# Shaping a minibinder against ParE

The target is the plasmid stabilization system protein ParE from Hyphomicrobiales. Its binding site spans largely nonpolar strands, neighbouring loops and part of a helix, with charged side chains among them.

Target sequence: MAVTVVYKRAAEAEITDIVEYHEAQRPGVGVAFLDELRRIEAHLQQNPALYHEVMPGIRRAPLRRFPYGVFYLIENGQVVVLACFHLRRAPRPHMELKAR

Starting 91-residue minibinder: MNDRKRSFFELFRKAIDKYRKFLRNGGSEEDLKEFMKLANEFMKRVAFAFSFGDDDDDDDDDEDEMEEMMFFAMYMLFDVMEDAKRKKKKR

Computed backbone of the complex, before any changes:
């Protein structure tokens, strides 16, 4: 059964800002961003656990063509989108993780 | 494993659990207070750790993960505060 995807106001505001920024730079880019969000929503409606956790209880769905991630949690049978912000591009290698 | 990193993860997980309870229960005042306590404690610990972290912080993945946890703790804090403001406005 499909689950409901709800956005917190901060996430909605961030998405709006991203769309407006890109449309001001080049018409159509903000629409492309929204199209990717719709694809992520459809995936989440079918399988909320599709994307793995990046922090305890928080999952990240990366956009393919844009350097943003949709960050969400699952509660009350709903996908609750907390944030949509820019991903870090170059995570540092860290050898200490192996030493554990 | 870094004991300090594990401590931050454990505190963050507790804060997330309380935030999820806040969502589950429709934003009760008790759940808000419990979440605020843990989130504020987490933010204080991160701020303290950053105050002692000087140079040579460019090659430690632990700092990046703490920074992300800090951002999400801030997001959840703002959300519960916004919810409380909205409820006050309607009273």
């Amino acid at each position: 059964m499909a689950v409901t995807v709800v956005y917190k106001r901060a996430a909605e505001a961030e998405i709006t800002d991203i769309v407006e920024y890109h449309e001001a730079q080049r018409p159509g880019v903000g629409v492309a961003f929204l199209d990717e969000l719709r694809r992520i929503e459809a995936h989440l409606q079918q399988n909320p656990a599709l994307y793995h956790e990046v922090m305890p209880g928080i999952r990240r769905a990366p956009l393919r063509r844009f350097p943003y991630g949709v960050f969400y949690l699952i509660e009350n049978g709903q996908v609750v989108v907390l944030a949509c912000f820019h991903l870090r591009r170059a995570p540092r290698p860290h050898m200490e993780l192996k030493a554990r | 494993m870094n004991d300090r990193k594990r401590s931050f993860f454990e505190l963050f997980r507790k804060a997330i659990d309380k935030y999820r309870k806040f969502l589950r229960n429709g934003g009760s005042e008790e759940d808000l207070k419990e979440f605020m306590k843990l989130a504020n404690e987490f933010m204080k610990r991160v701020a303290f750790a950053f105050s002692f972290g000087d140079d040579d912080d460019d090659d430690d993945d632990d700092e990046d993960e703490m920074e992300e946890m800090m951002f999400f703790a801030m997001y959840m804090l703002f959300d519960v505060m916004e919810d409380a403001k909205r409820k006050k406005k309607k009273r």

All structures and outcomes here are computed predictions, untested by experiment. Each candidate makes its swaps on the template, the best design so far. ParE residues are always marked as the target's; all others are the binder's.

## Candidate 1

Problem: Do Arg20 to Lys and Tyr75 to Asn give the target a stronger predicted partner than the starting design?

Solution: Yes, a stronger one, which becomes the template. Lys20 still lies against target Leu73 and Glu75, without arginine's salt bridge or backbone hydrogen bond. Asn75 trades tyrosine's contacts with target Ala10, Glu14 and Ala83 for target Phe85. The binder shifts, bringing Met76 onto target Met55, Ile58 and Leu82. That nonpolar contact may outweigh the losses, but neither swap can be credited alone.

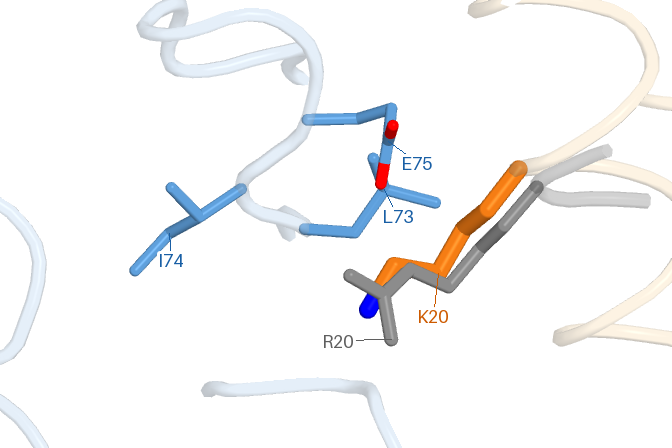
Arg20 to Lys, with the old side chain gray, the new one orange, and target Leu73, Ile74 and Glu75 blue. Only one of the repeated predictions is pictured each time, with dashes for its possible hydrogen bonds; the text follows the consensus of the predictions, so the two can differ.

## Candidate 2

Problem: Do Ile16 to Val and Asp64 to Gln weaken predicted binding?

Solution: Yes, greatly, so the template stays. Val16 retains the contact with target Ile58, and Gln64 only grazes target Arg88. As the binder moves, Phe71 replaces Asn75 against target Phe85, while Met76 leaves target Met55 and Ile58. Poorer cover of that nonpolar patch may be the cost.

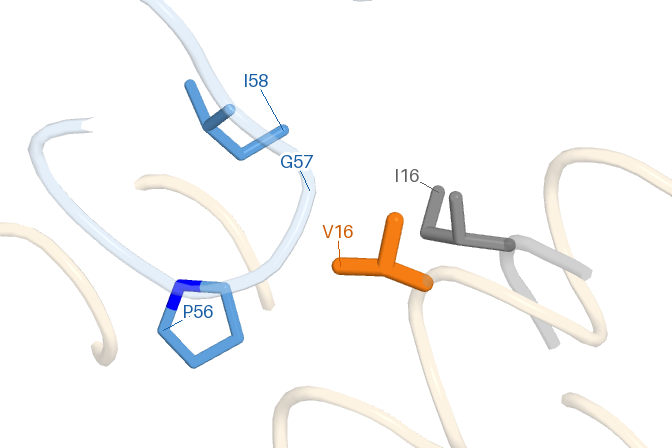
Ile16 to Val beside target Pro56, Gly57 and Ile58.

## Candidate 3

Problem: Is the candidate with Tyr19 to Ala and Glu68 to Leu predicted to improve on the template?

Solution: No, it is a large step backward and is discarded. It cannot be placed reliably on the target. Tyr19 had covered target Leu73 and Leu82, which alanine is probably too small to do, while Glu68 had offered a negative charge near target Arg88 and Arg89. Either loss could matter.

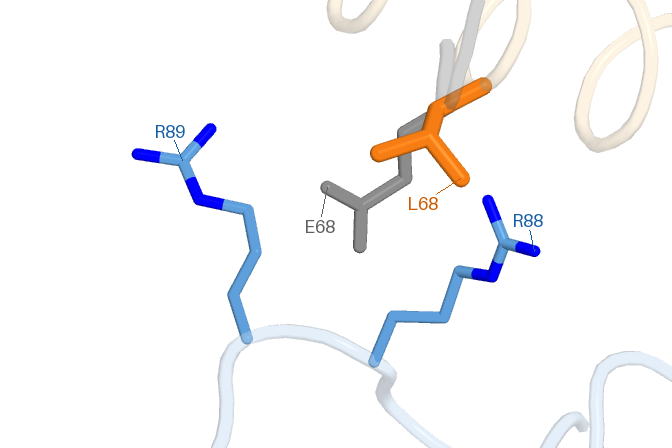
Glu68 to Leu, overlaid on the earlier pose near target Arg88 and Arg89.

## Candidate 4

Problem: Is modelled binding worse or better with Phe9 to Leu and Phe72 to Ile?

Solution: Better, and both swaps are kept. Leu9 rests on target Pro56, as phenylalanine did. Phe72 touched target Phe71, Phe85 and Leu87; Ile72 keeps the first two and adds target Met55 and Ile58, suggesting that a compact, branched side chain fits well. The binder also resettles, and Glu68 forms a salt bridge with target Arg60.

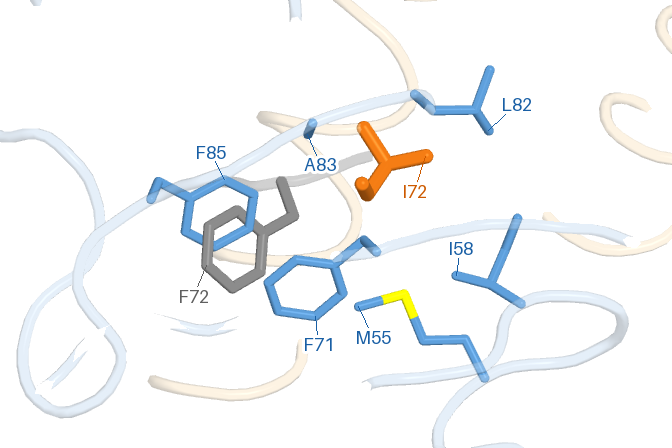
Phe72 to Ile among target Met55, Ile58, Phe71 and Phe85, with the old binder overlaid on the new pose.

## Candidate 5

Problem: Would you expect Leu9 to Phe and Lys20 to Asp to destabilise the complex?

Solution: Yes, severe destabilisation is predicted, and the template stands. No dependable binding arrangement emerges. Earlier designs accommodated Phe9 on target Pro56, so suspicion falls on Asp20, which puts a negative charge where lysine lay against the negative target Glu75.

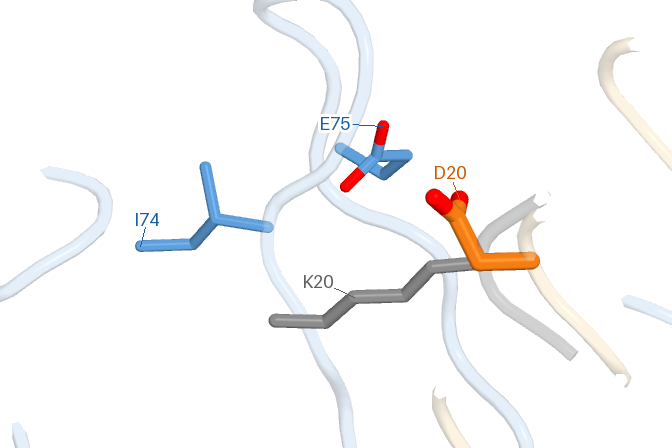
Lys20 to Asp, overlaid on the earlier pose beside target Ile74 and Glu75.

## Candidate 6

Problem: Do Arg24 to Pro and Glu68 to Asp give the target a stronger predicted partner?

Solution: No, a far weaker one, and neither is kept. Its placement is uncertain, but two salt bridges are at stake: Arg24 with target Glu75, and Glu68 with target Arg60. Proline removes the charge and may distort the first helix, while the shorter aspartate may not reach its partner.

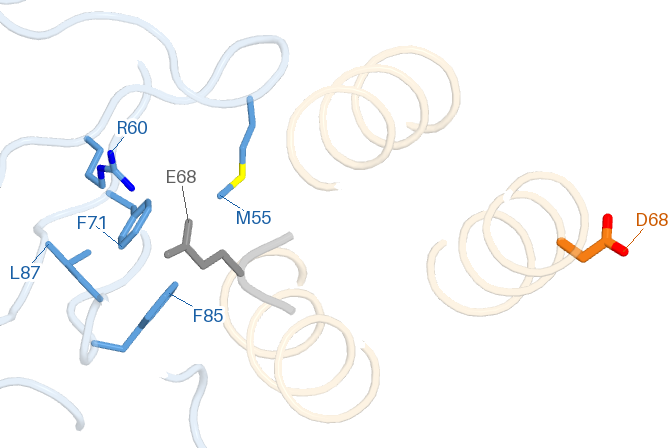
Glu68 to Asp, overlaid on the earlier pose near target Arg60 and Phe85.

## Candidate 7

Problem: Do Lys20 to Tyr and Glu65 to Leu make this a weaker binder in the prediction?

Solution: Yes, much weaker, so the template is unchanged. The modelled complex is too uncertain to read. Tyrosine replaces a flexible positive side chain beside target Glu75 with a bulky neutral ring. Glu65 merely brushed target Val54, making position 20 the likelier cause.

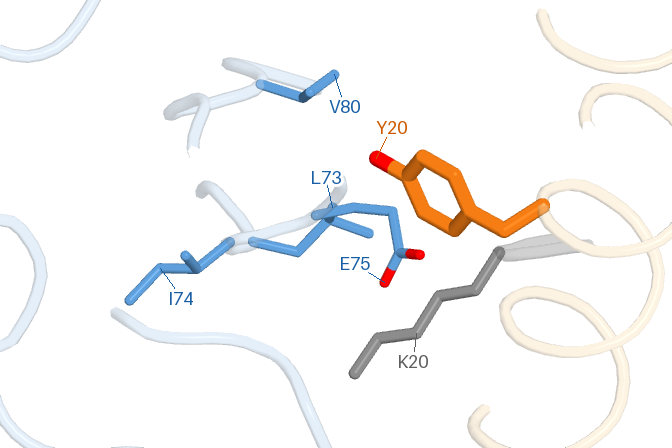
Lys20 to Tyr, overlaid on the earlier pose near target Leu73, Glu75 and Val80.

## Candidate 8

Problem: Are Ile16 to Val and Asp64 to Gln predicted to improve the present template?

Solution: Yes, and both are carried forward. Val16 keeps target Ile58 and adds target Gly57. Where Asp64 only skimmed the target, the longer Gln64 hydrogen-bonds to the backbone of target Leu87 and Arg89. The same pair fared badly in candidate 2; the intervening swaps at positions 9 and 72 probably position the binder to use it.

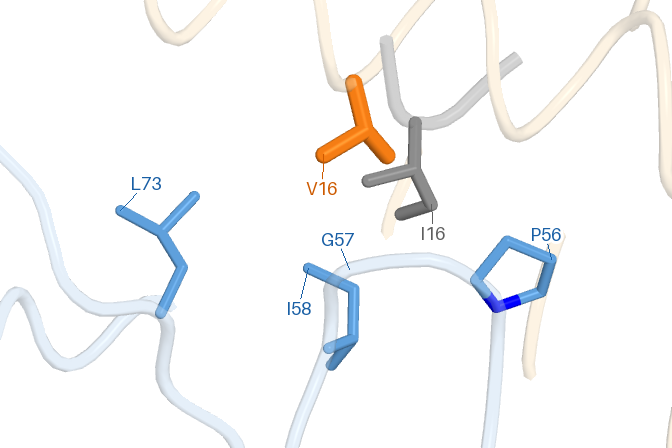
Ile16 to Val beside target Pro56, Gly57, Ile58 and Leu73.

## Candidate 9

Problem: Is computed binding worse or better with Asp58 to Phe?

Solution: Better, and Phe58 joins the template. Neither side chain makes lasting contact with the target from this loop, although Phe71 newly meets target Ala83. The contacts offer no direct explanation; removing one charge from a very acidic stretch may help indirectly.

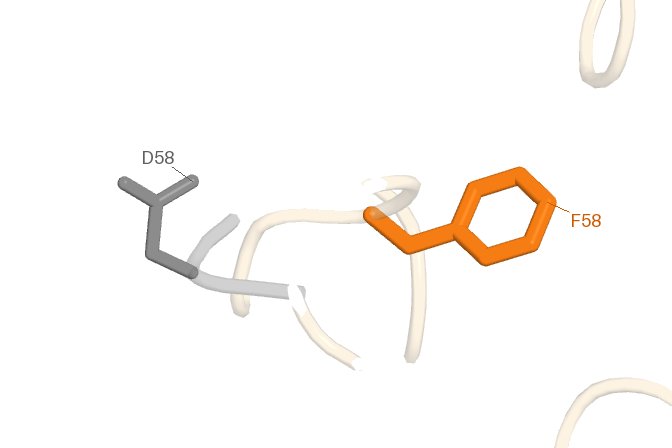
Asp58 to Phe, with the old binder overlaid on the new pose and no target residue close enough to draw.

## Candidate 10

Problem: Would you expect Glu65 to Leu and Phe71 to Val to destabilise the complex?

Solution: No, predicted stability stays about the same, and the template is retained. Leu65 gains a nonpolar contact with target Met55. The smaller Val71 keeps target Phe85 but loses target Glu14 and Ala83. Gain and loss may cancel, or both may be minor.

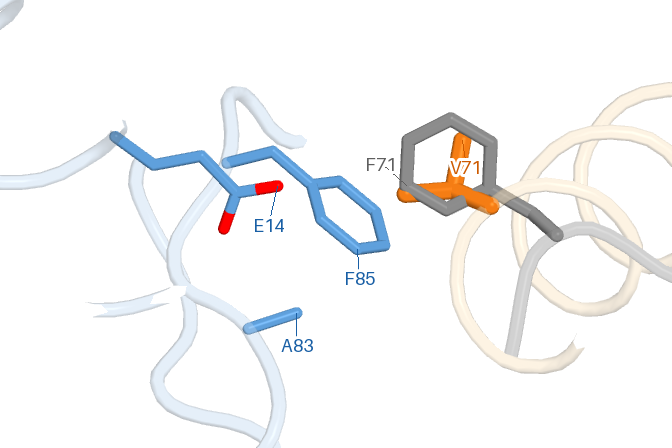
Phe71 to Val beside target Glu14, Ala83 and Phe85.

## Candidate 11

Problem: Do Glu68 to Gly and Asn75 to Val give the target a stronger predicted partner?

Solution: No, a weaker one, which is set aside. Glycine forfeits the salt bridge to target Arg60 and the contact with target Phe85, and may loosen the third helix. In this template, Asn75 hydrogen-bonds to target Glu14 and the backbone of target Leu82. Valine touches target Ala10 and Leu82, but its side chain can make neither bond.

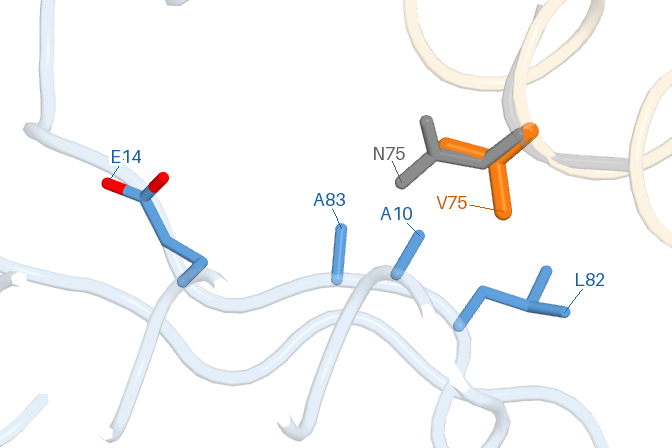
Asn75 to Val among target Ala10, Glu14, Leu82 and Ala83.

## Candidate 12

Problem: Do Asp54 to Gly and Asp83 to Glu weaken modelled binding?

Solution: No, it is essentially unchanged, and the template stays. Position 54 lies in a loop and position 83 in the third helix. Neither engages the target consistently before or after, which probably explains the tolerance.

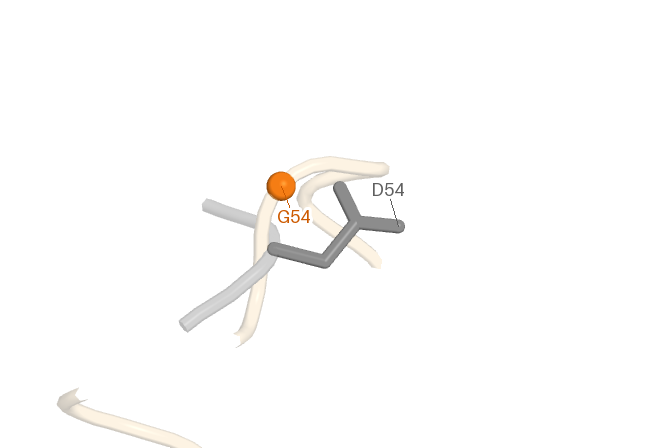
Asp54 to Gly, with no target residue near enough to show.

## Candidate 13

Problem: Are Ser51 to Glu and Gln64 to Glu predicted to improve on the template?

Solution: No, the result is roughly equal, and neither is adopted. Position 51, in the second helix, stays out of the interface. Glu64 still touches target Arg89 and exchanges a hydrogen bond to it for one to the backbone of target Arg88. Length and polarity may matter more here than charge.

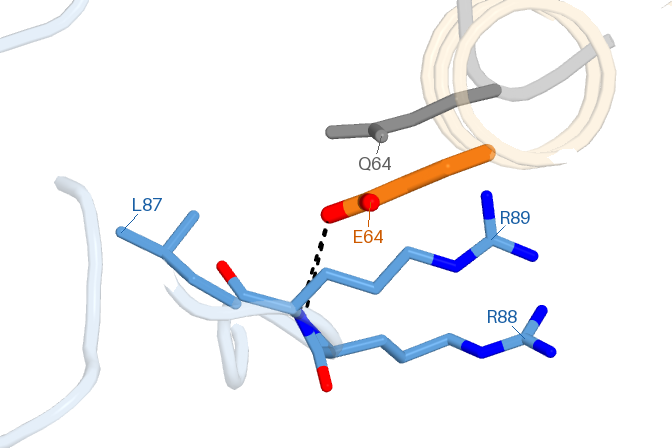
Gln64 to Glu beside target Leu87, Arg88 and Arg89.

## Candidate 14

Problem: Is predicted binding worse or better with Arg13 to Leu and Asp79 to Glu?

Solution: Far worse, so both are dropped. Leu13 still meets target Pro56. Glu79 moves the salt bridge from target Lys8 to target Arg9 and adds backbone hydrogen bonds. However, Leu9 and Phe12 leave target Pro56, and Phe12 also leaves target Ile58. The new polar contacts apparently cannot repay that lost packing.

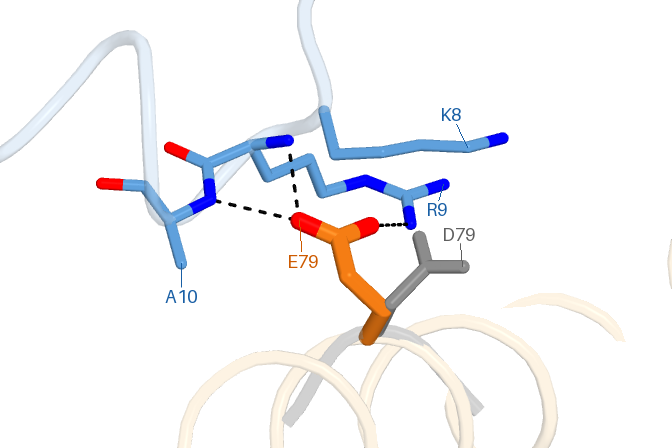
Asp79 to Glu near target Lys8, Arg9 and Ala10, with the old binder overlaid on the new pose.

## Candidate 15

Problem: Would you expect Glu68 to Phe and Asp79 to Lys to destabilise the complex?

Solution: Yes, the predicted loss is large, and the template holds. Phe68 lies against target Met55, Phe71, Phe85 and Leu87, but the salt bridge to target Arg60 is gone. Lys79 loses aspartate's bridge to target Lys8, which probably repels it. Extra nonpolar contact seems a poor substitute for two charge pairs.

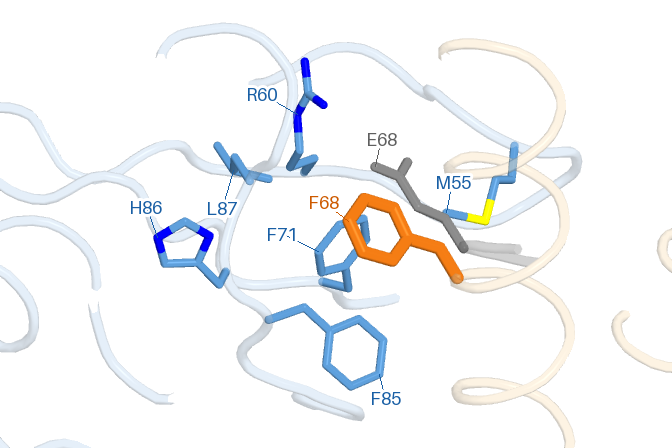
Glu68 to Phe among target Met55, Arg60, Phe71, Phe85 and Leu87.

## Candidate 16

Problem: Do Leu9 to Ile and Ile72 to Phe give the target a stronger predicted partner?

Solution: No, a far weaker one, and neither is kept. Ile9 stays on target Pro56. Phe72 retains all of isoleucine's partners and adds target Ala83, while Val16 loses target Ile58. The ring may wedge the first helix away, though the contacts hardly explain so large a drop.

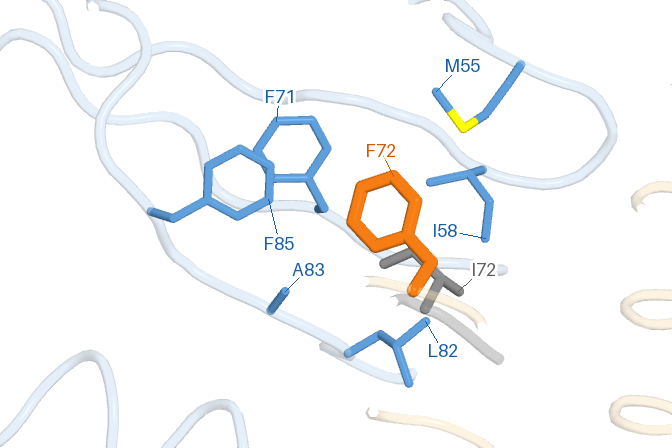
Ile72 to Phe among target Met55, Ile58, Phe71, Ala83 and Phe85.

## What this target wants

The best design is candidate 9, predicted to bind far better than the start. It carries Leu9, Val16, Lys20, Phe58, Gln64, Ile72 and Asn75.

Final sequence: MNDRKRSFLELFRKAVDKYKKFLRNGGSEEDLKEFMKLANEFMKRVAFAFSFGDDDDFDDDDEQEMEEMMFIAMNMLFDVMEDAKRKKKKR

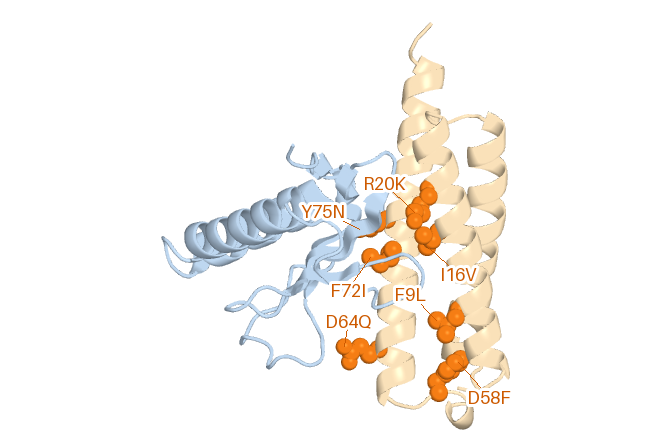
The final complex, with the target pale blue, the binder pale orange and side chains that differ from the start as orange spheres.

The predictions favor a closely fitted nonpolar centre. Leu9, Phe12 and Val16 cover the target loop from Met55 to Ile58, and the large Tyr19 covers target Leu73 and Leu82. The compact Ile72 spans target Met55, Ile58, Phe71 and Phe85.

Around that centre, they favor complementary charges: positive side chains at 20 and 24 facing target Glu75, glutamate at 68 for target Arg60, and aspartate at 79 for target Lys8. Hydrogen bonds come from a small amide at 75 beside target Glu14, and from glutamine or glutamate at 64 beside target Arg88 and Arg89.

Most swaps come in pairs, so individual preferences remain inferences that can depend on the template. With that caution, the predictions argue against an acid or aromatic ring at 20, proline at 24, a tiny side chain at 19, restoring the ring at 72, and giving up the charge pairs at 68 and 79.